Substitutions in a minibinder against an alphaproteobacterial protein

The target is a phospholipase/carboxylesterase/thioesterase domain-containing protein from Alphaproteobacteria.

Target sequence: MTTDSPRTLLGPDFGPPSGDDPQWLVVFLHGFGSDGQDLISLGPIMGEALPHARFIAPNGPEACDMAPADFTGRQWFNLADRSSENMEAGVRRAAIDLDAYLDGELARLKLDDSRLILVGFSQGAMTALHVGLRRENACAGILSMSGALIAPETLPGEIKSRPPVCIIHGREDDVVPVVSADTAQQLLTRSGVSVDCHLLEELGHGIDDAALILAVSFLGRITAHSA

Starting binder sequence: SRARRELVKEMQKYKEVLQLSDEDIKALGDSLEEKNPAKKARTRISVKVKLQKRAKKLKKEGELAKLKIVATNMVRAFPHNSYAWYYLQELN

This is the structural model for those sequences.
């Protein structure tokens, strides 16, 4: 619903390593119960391959509804009710916040969607896929780590752009089953999206060295044609 | 530093349950003072992955007391990462 005002997103940043004005904007979207400080730590590693990229990692708009009193984690949307209907409503609400944030950051840096890269983990990957494919202009790429398509039946009627997508997922993932990656690959491919899908035999729910190598390779490929 | 010594001390206390080597624990402690941010991140990812694999194995084996120890130490070392919080929530 379009009656909600966007909530302000804030979070840590890194780069560009070159110190020059950025040519790329990489946006990290963290998982449920985490925050931007978790994924921004990947910026220095990715920045070695992308010296002209600015990395930003907004915190999810809500305090996490997961339990311990001293827990300061963030969420893109509530998971107390994991029904398809609730998760769809949640990601659509978060999309209002994320779209406004992306538009604002791109404008501030004098960049457009062709220079935007979305990198999501878990709930953040679900958010990245939902939002990125519904943006009017294709971003440079979407990297989904341990993600899924929320409300996948709505994508054929709502898709507005077809950026390249890289899916990285552990076969041993006990939080988001690997079948979610297969489902996403199949639907995205049928929708005309170029998809690289990497299923890692010894990875659970997380990002290991093998996943990071594949992530950096993808980022290198999608930025190389601008040289 | 005090944070480095406290982290190393807690990890050493539970080394056998965590299945971390002395080298792993030293590397994690040293990472708190590492000035190169890419090297720091790579070292921390390496140890985090080992702890995540250990936690998953303990959950599969039904070793819930040991799982709680691993998850608690993961939160101590990686407070911004939600994986350990996920296991702690399931145990409570």
């Amino acid at each position: 619903m379009t009656t909600d005002s966007p909530r302000t997103l804030l979070g840590p940043d890194f780069g560009p390593p070159s110190g020059d004005d950025p040519q790329w904007l990489v946006v990290f979207l963290h998982g449920f119960g985490s925050d931007g400080q978790d994924l921004i730590s990947l910026g220095p590693i990715m920045g070695e391959a992308l010296p002209h990229a600015r990395f930003i990692a907004p915190n999810g708009p809500e305090a996490c509804d997961m339990a311990p009193a001293d827990f300061t984690g963030r969420q893109w949307f509530n998971l107390a009710d994991r029904s398809s209907e609730n998760m769809e409503a949640g990601v659509r609400r978060a999309a209002i916040d994320l779209d406004a944030y992306l538009d604002g950051e791109l404008a501030r840096l004098k960049l457009d969607d062709s220079r935007l890269i979305l990198v999501g983990f878990s709930q953040g990957a679900m958010t990245a896929l939902h939002v990125g494919l519904r943006r009017e202009n294709a971003c440079a790429g979407i990297l989904s780590m341990s993600g899924a398509l929320i409300a996948p039946e709505t994508l054929p009627g709502e898709i507005k752009s077809r950026p390249p997508v890289c899916i990285i997922h552990g076969r041993e993932d006990d939080v988001v089953p690997v079948v979610s990656a297969d489902t996403a690959q199949q639907l995205l491919t049928r929708s005309g999206v170029s998809v690289d899908c990497h299923l890692l035999e010894e990875l659970g729910h997380g990002i290991d060295d093998a996943a990071l190598i594949l992530a950096v390779s993808f980022l290198g490929r999608i930025t190389a044609h601008s040289a | 530093s005090r944070a480095r010594r406290e982290l190393v001390k807690e990890m050493q206390k539970y080394k056998e349950v965590l299945q971390l080597s002395d080298e792993d624990i030293k590397a994690l402690g040293d990472s708190l003072e590492e000035k190169n941010p890419a090297k720091k991140a790579r070292t921390r990812i390496s140890v985090k992955v080992k702890l995540q694999k250990r936690a998953k194995k303990l959950k599969k084996e039904g070793e819930l007391a040991k799982l709680k120890i691993v998850a608690t130490n993961m939160v101590r070392a990686f407070p911004h990462n939600s994986y350990a919080w996920y296991y702690l929530q399931e145990l409570n």

All structures and binding changes here are computational predictions, not measurements.

Design 1. A38V replaces an alanine on binder helix 3 that rests against target Pro44 and Ile45. The substitution is predicted to enhance affinity, so this becomes the baseline, the design that later substitutions build on. Val38 touches target Pro44 and Glu48, while binder Pro37 and Ile45 gain contact with target Phe14 and Leu42, respectively. A little more nonpolar bulk probably seats the helix better on this largely hydrophobic patch.

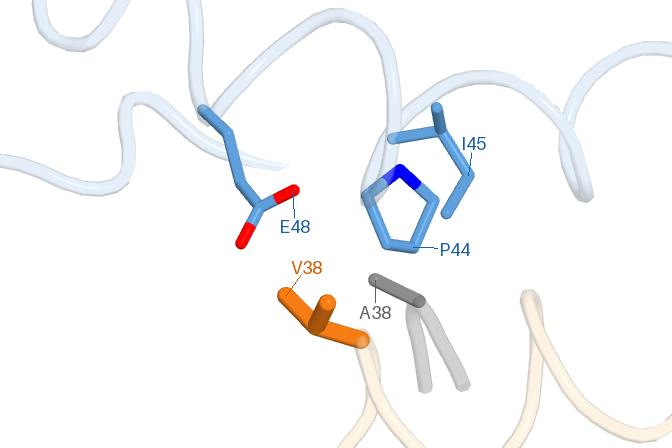
A38V beside target Pro44, Ile45 and Glu48, with the old side chain gray, the new one orange and target residues blue. Dashes in these pictures mark polar contacts in a single prediction; the discussion ignores those that don't recur across predictions.

Design 2. H80R changes a binder loop histidine that hydrogen-bonds to target Asp35 and touches Gln37 and Asp38. Compared with the baseline, the binder shows a large loss of predicted affinity. Arg80 forms a salt bridge with Asp35 but leaves Gln37 and Asp38, and binder Asn81 and Ser82 lose hydrogen bonds to the target. The long side chain seems to unsettle the loop despite its complementary charge.

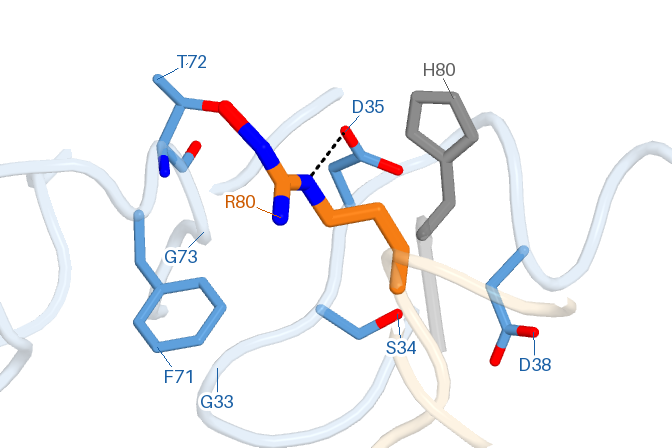
H80R with target Ser34, Asp35, Asp38 and Phe71.

Design 3. H80F removes the same histidine, and Y86L replaces a tyrosine on binder helix 5 that touches target Val175. With both in place, the target is predicted to be engaged far worse than by the baseline. No reliable binding pose emerges. Phenylalanine cannot supply histidine's side-chain hydrogen bond to target Asp35, a plausible cause, though Y86L may contribute.

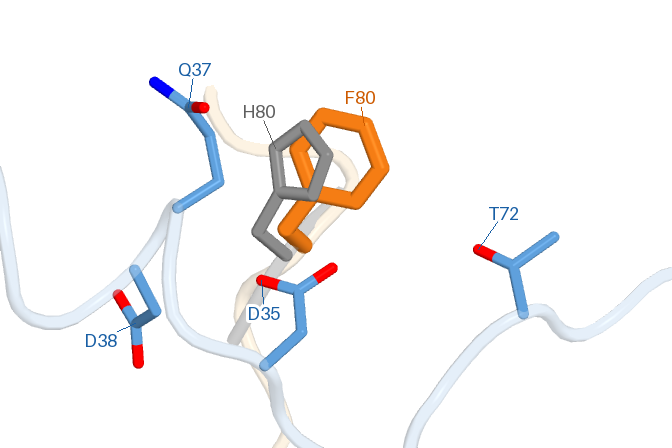
H80F with target Asp35, Gln37 and Asp38.

Design 4. S82D and W85Y both alter binder helix 5. Ser82 hydrogen-bonds to target Ser34 and the Phe32 backbone, while Trp85 lies against target Pro68 and Phe71. One would expect this variant to bind much more weakly than the baseline. Tyr85 adds hydrogen bonds to the backbone of target Met66 and Ala67, but Asp82 sits near target Asp38, which loses its hydrogen bond to binder Asn81. Repulsion between the aspartates is a likely explanation, although the substitutions are not separated.

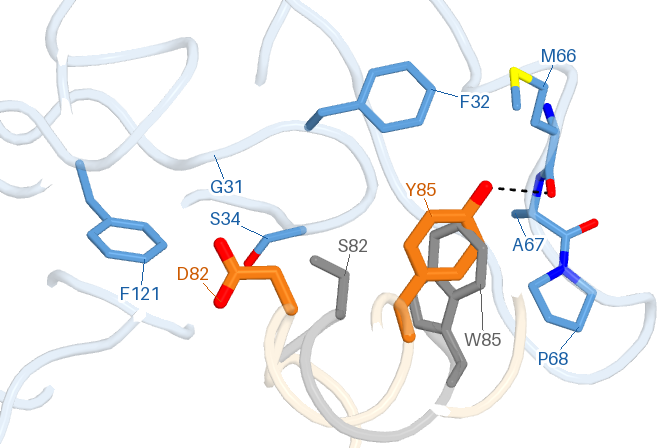
S82D and W85Y with target Phe32, Ser34, Met66, Ala67 and Pro68.

Design 5. S82G removes that serine's side chain, Y83M replaces a binder tyrosine touching target His205, and L91A shortens a helix 5 residue with no persistent target contact. The predicted outcome is a gain of affinity, and all three enter the baseline. Gly82 keeps a backbone hydrogen bond to target Ser34 and Met83 still meets His205, while binder Tyr86 leaves target Val175. The contacts do not explain the gain, and no single substitution can take the credit.

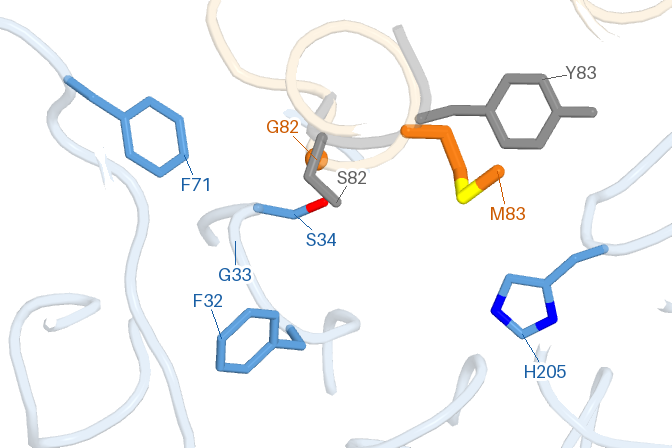
S82G and Y83M with target Phe32, Gly33, Ser34 and His205.

Design 6. K59D reverses the charge of a helix 3 lysine that only grazes target Asp174, and Y86F removes the hydroxyl from binder Tyr86, which now lacks a consistent partner. The pair is neutral with respect to predicted affinity and is not kept. Neither new residue holds a target contact, suggesting that both positions are peripheral in this baseline.

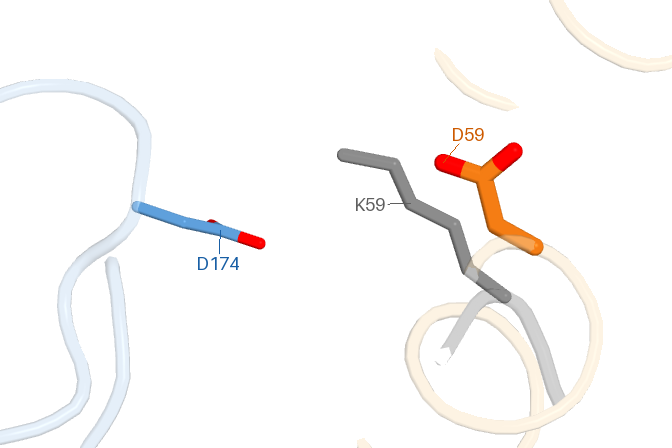
K59D with target Asp174.

Design 7. W85L replaces the binder tryptophan lying against target Pro68 and Phe71. In comparison to the baseline, the binder shows essentially no change in computed affinity, so Trp85 stays. Leu85 reaches both residues plus target Ala67, and binder Tyr86 regains target Val175. A smaller hydrophobic side chain apparently serves this target loop equally well.

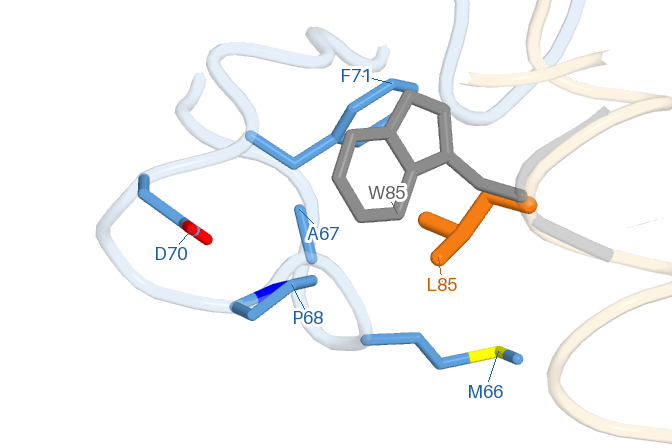
W85L with target Ala67, Pro68 and Phe71.

Design 8. H80N swaps the binder histidine at target Asp35, Gln37 and Asp38, and W85I swaps the tryptophan at target Pro68 and Phe71. With these in place, modelled engagement is about as good as the baseline's, and neither is carried forward. Asn80 reproduces the histidine's contacts, including its backbone and side-chain hydrogen bonds with Asp35, while Ile85 keeps only Phe71. Set beside arginine and phenylalanine, this suggests that binder position 80 needs a compact polar group.

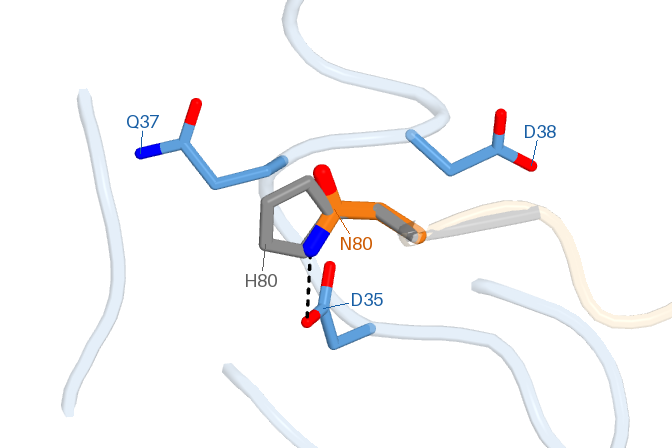
H80N with target Asp35, Gln37 and Asp38.

Design 9. R42E, Q52E and N81Y come together. On binder helix 3, Arg42 touches target Ile45 and forms a salt bridge with Glu48, while Gln52 brushes target Gly206. In the binder loop, Asn81 hydrogen-bonds to target Asp38. One would expect this variant to bind far more weakly than the baseline. Its placement is too uncertain to read contacts from. The added negative charges may be repelled by this acidic site, and tyrosine may fit the loop poorly.

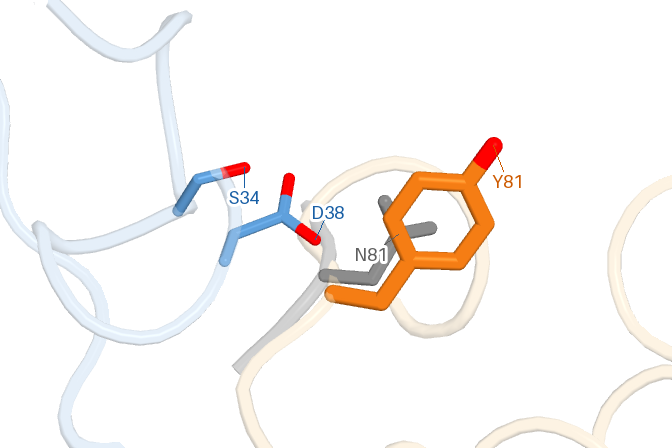
N81Y, laid onto the baseline's pose, with target Ser34 and Asp38.

Design 10. P37Y replaces a helix 3 proline that sits against target Phe14 and Pro44, and Q52L replaces the glutamine near target Gly206. The prediction is a large loss of affinity. Tyr37 keeps the proline's partners and Leu52 has no lasting contact, but the binder shifts. Its Ile45 leaves target Leu42, and its Gly82 loses the hydrogen bond to target Ser34. The bulky ring may push the binder out of position, though Q52L could share the blame.

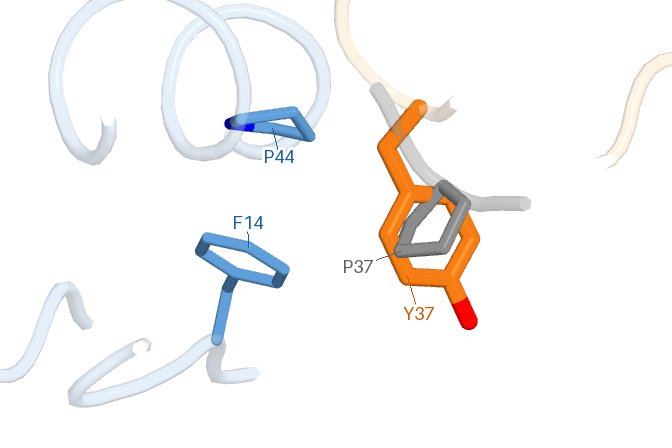
P37Y with target Phe14 and Pro44.

Design 11. V38R puts a positive charge where binder Val38 touches target Pro44 and Glu48. The substitution is roughly neutral for predicted affinity, and the baseline is unchanged. Arg38 keeps those contacts, reaches target Ile45 and forms a salt bridge with Glu48. The cost of desolvating and ordering a flexible charged side chain may cancel the benefit.

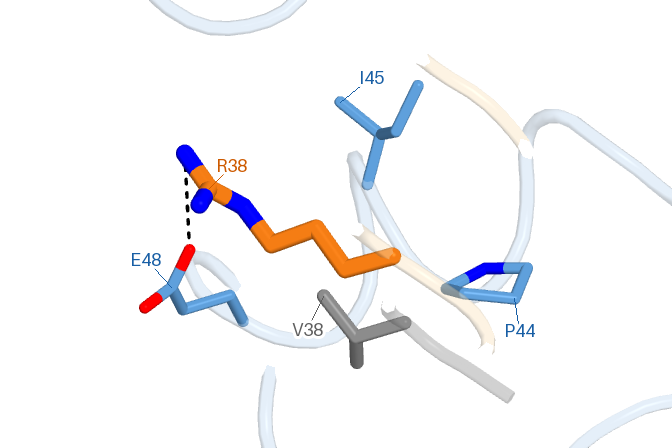
V38R with target Pro44, Ile45 and Glu48.

Design 12. V38Y and I45F put aromatic rings on helix 3, replacing the valine at target Pro44 and Glu48 and the isoleucine at target Leu42. Compared with the baseline, the binder shows a gain in predicted affinity, and both are carried forward. Tyr38 adds target Phe14, while Phe45 spreads across target Leu42, Ile45, Ile207, Asp208, Asp209 and Leu212. Binder Gln52 also gains a hydrogen bond to the Ile207 backbone. Fuller hydrophobic packing is the likely reason, with each ring's share unresolved.

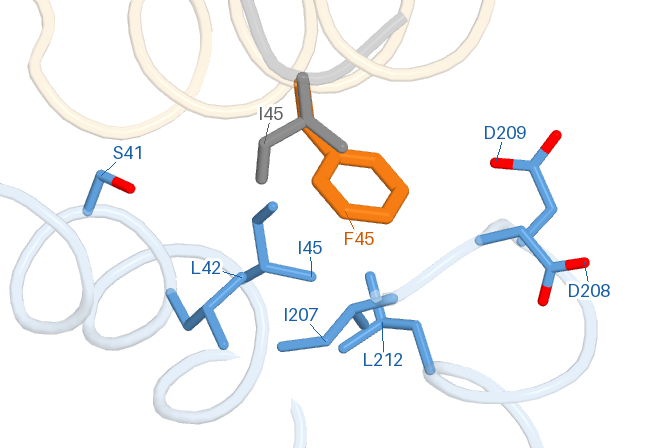
I45F with target Leu42, Ile45, Ile207, Asp208, Asp209 and Leu212.

Design 13. K48Y replaces a helix 3 lysine that forms a salt bridge with target Asp38. With it in place, the target is predicted to be engaged about as well as by the baseline, which keeps Lys48. Tyr48 makes only glancing contact with target Ile207, so the lost salt bridge appears to contribute little overall.

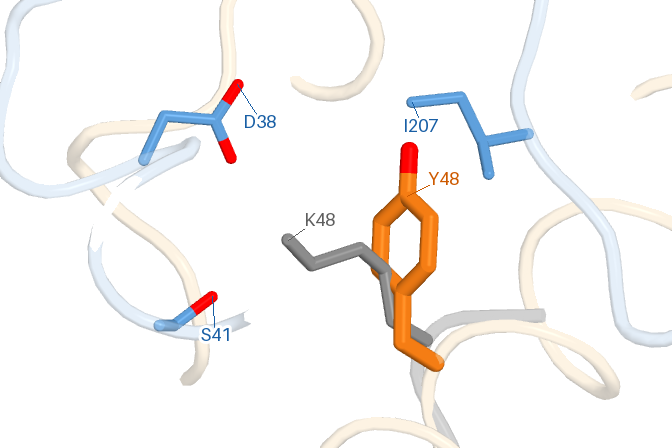
K48Y with target Asp38, Ser41 and Ile207.

Design 14. R42P removes the binder arginine at target Ile45 and Glu48, and F45I takes the ring back out of the pocket around target Leu42 and Ile207. One would expect much weaker binding than with the baseline. Pro42 scarcely reaches target Ile45, binder Ile45 retains only target Leu42 and Leu212, and binder Lys56 loses a salt bridge to target Glu172. An underfilled pocket and proline's tendency to distort a helix could both contribute.

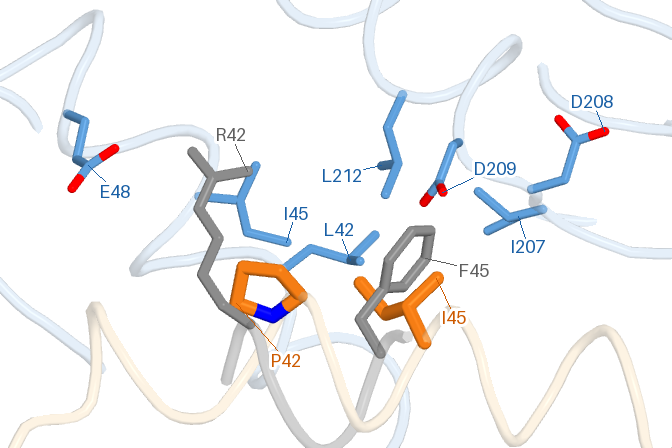
F45I and R42P with target Leu42, Ile45, Glu48, Ile207 and Leu212.

Design 15. Y38F trims the binder tyrosine at target Phe14, Pro44 and Glu48, F45R replaces the pocket phenylalanine, and M83A shortens the methionine at target His205. The computed outcome is a large loss of affinity. There is no dependable pose to inspect. Placing arginine's charge among leucines and isoleucines is the main suspect, but the other substitutions cannot be cleared.

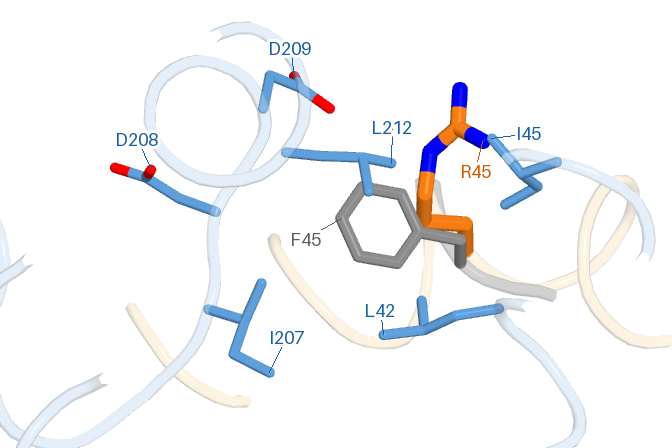
F45R, laid onto the baseline's pose, with target Leu42, Ile45, Ile207 and Leu212.

Design 16. R42V, on its own, replaces the binder arginine that touches target Ile45 and pairs with Glu48. The substitution is about neutral for predicted affinity and is not kept. Val42 only skims Ile45 and has no salt bridge. The arginine's contacts therefore seem dispensable, which points to proline itself, the loss of Phe45, or both in design 14.

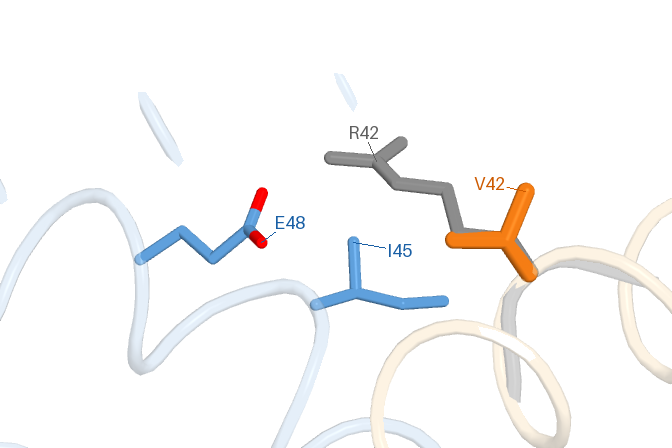
R42V with target Ile45 and Glu48.

The best overall is design 12, which is predicted to bind far better than the start and has a confidently modelled interface. Relative to the start it carries A38Y, I45F, S82G, Y83M and L91A.

Final binder sequence: SRARRELVKEMQKYKEVLQLSDEDIKALGDSLEEKNPYKKARTRFSVKVKLQKRAKKLKKEGELAKLKIVATNMVRAFPHNGMAWYYLQEAN

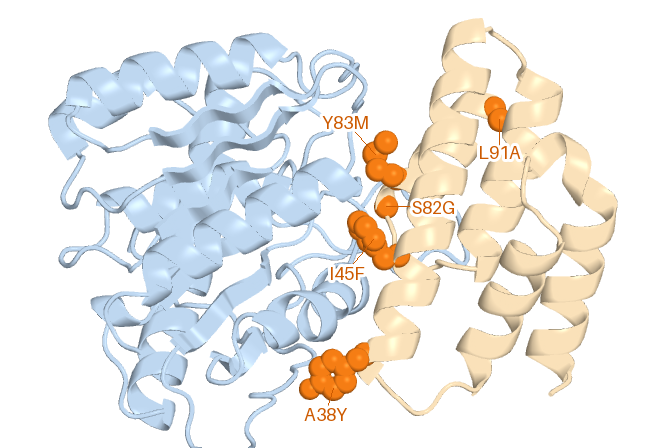
The final complex, with the target pale blue, the binder pale orange and side chains that differ from the start as orange spheres.

On binder helix 3, the predictions favor hydrophobic coverage of the target. Phenylalanine at position 45 fills the pocket lined by target Leu42, Ile45, Ile207 and Leu212, and tyrosine at 38 covers target Phe14 and Pro44, with proline retained at 37. Individual salt bridges seem to matter less, since adding one at binder position 38 or removing one at 42 or 48 changes little.

Against target Ser34, Asp35 and Asp38, the predictions favor compact hydrogen-bonding residues: histidine or asparagine at binder position 80, asparagine at 81, and glycine at 82, which bonds through its backbone and is tested only alongside Met83 and Ala91. Binder position 85 accepts tryptophan, leucine or isoleucine against target Phe71.

The clearest thing to avoid is arginine at binder position 80. Combined substitutions also argue, less directly, against phenylalanine at 80, tyrosine at 37 or 81, proline at 42, arginine at 45, and acidic side chains at 42, 52 or 82, which face an already acidic target.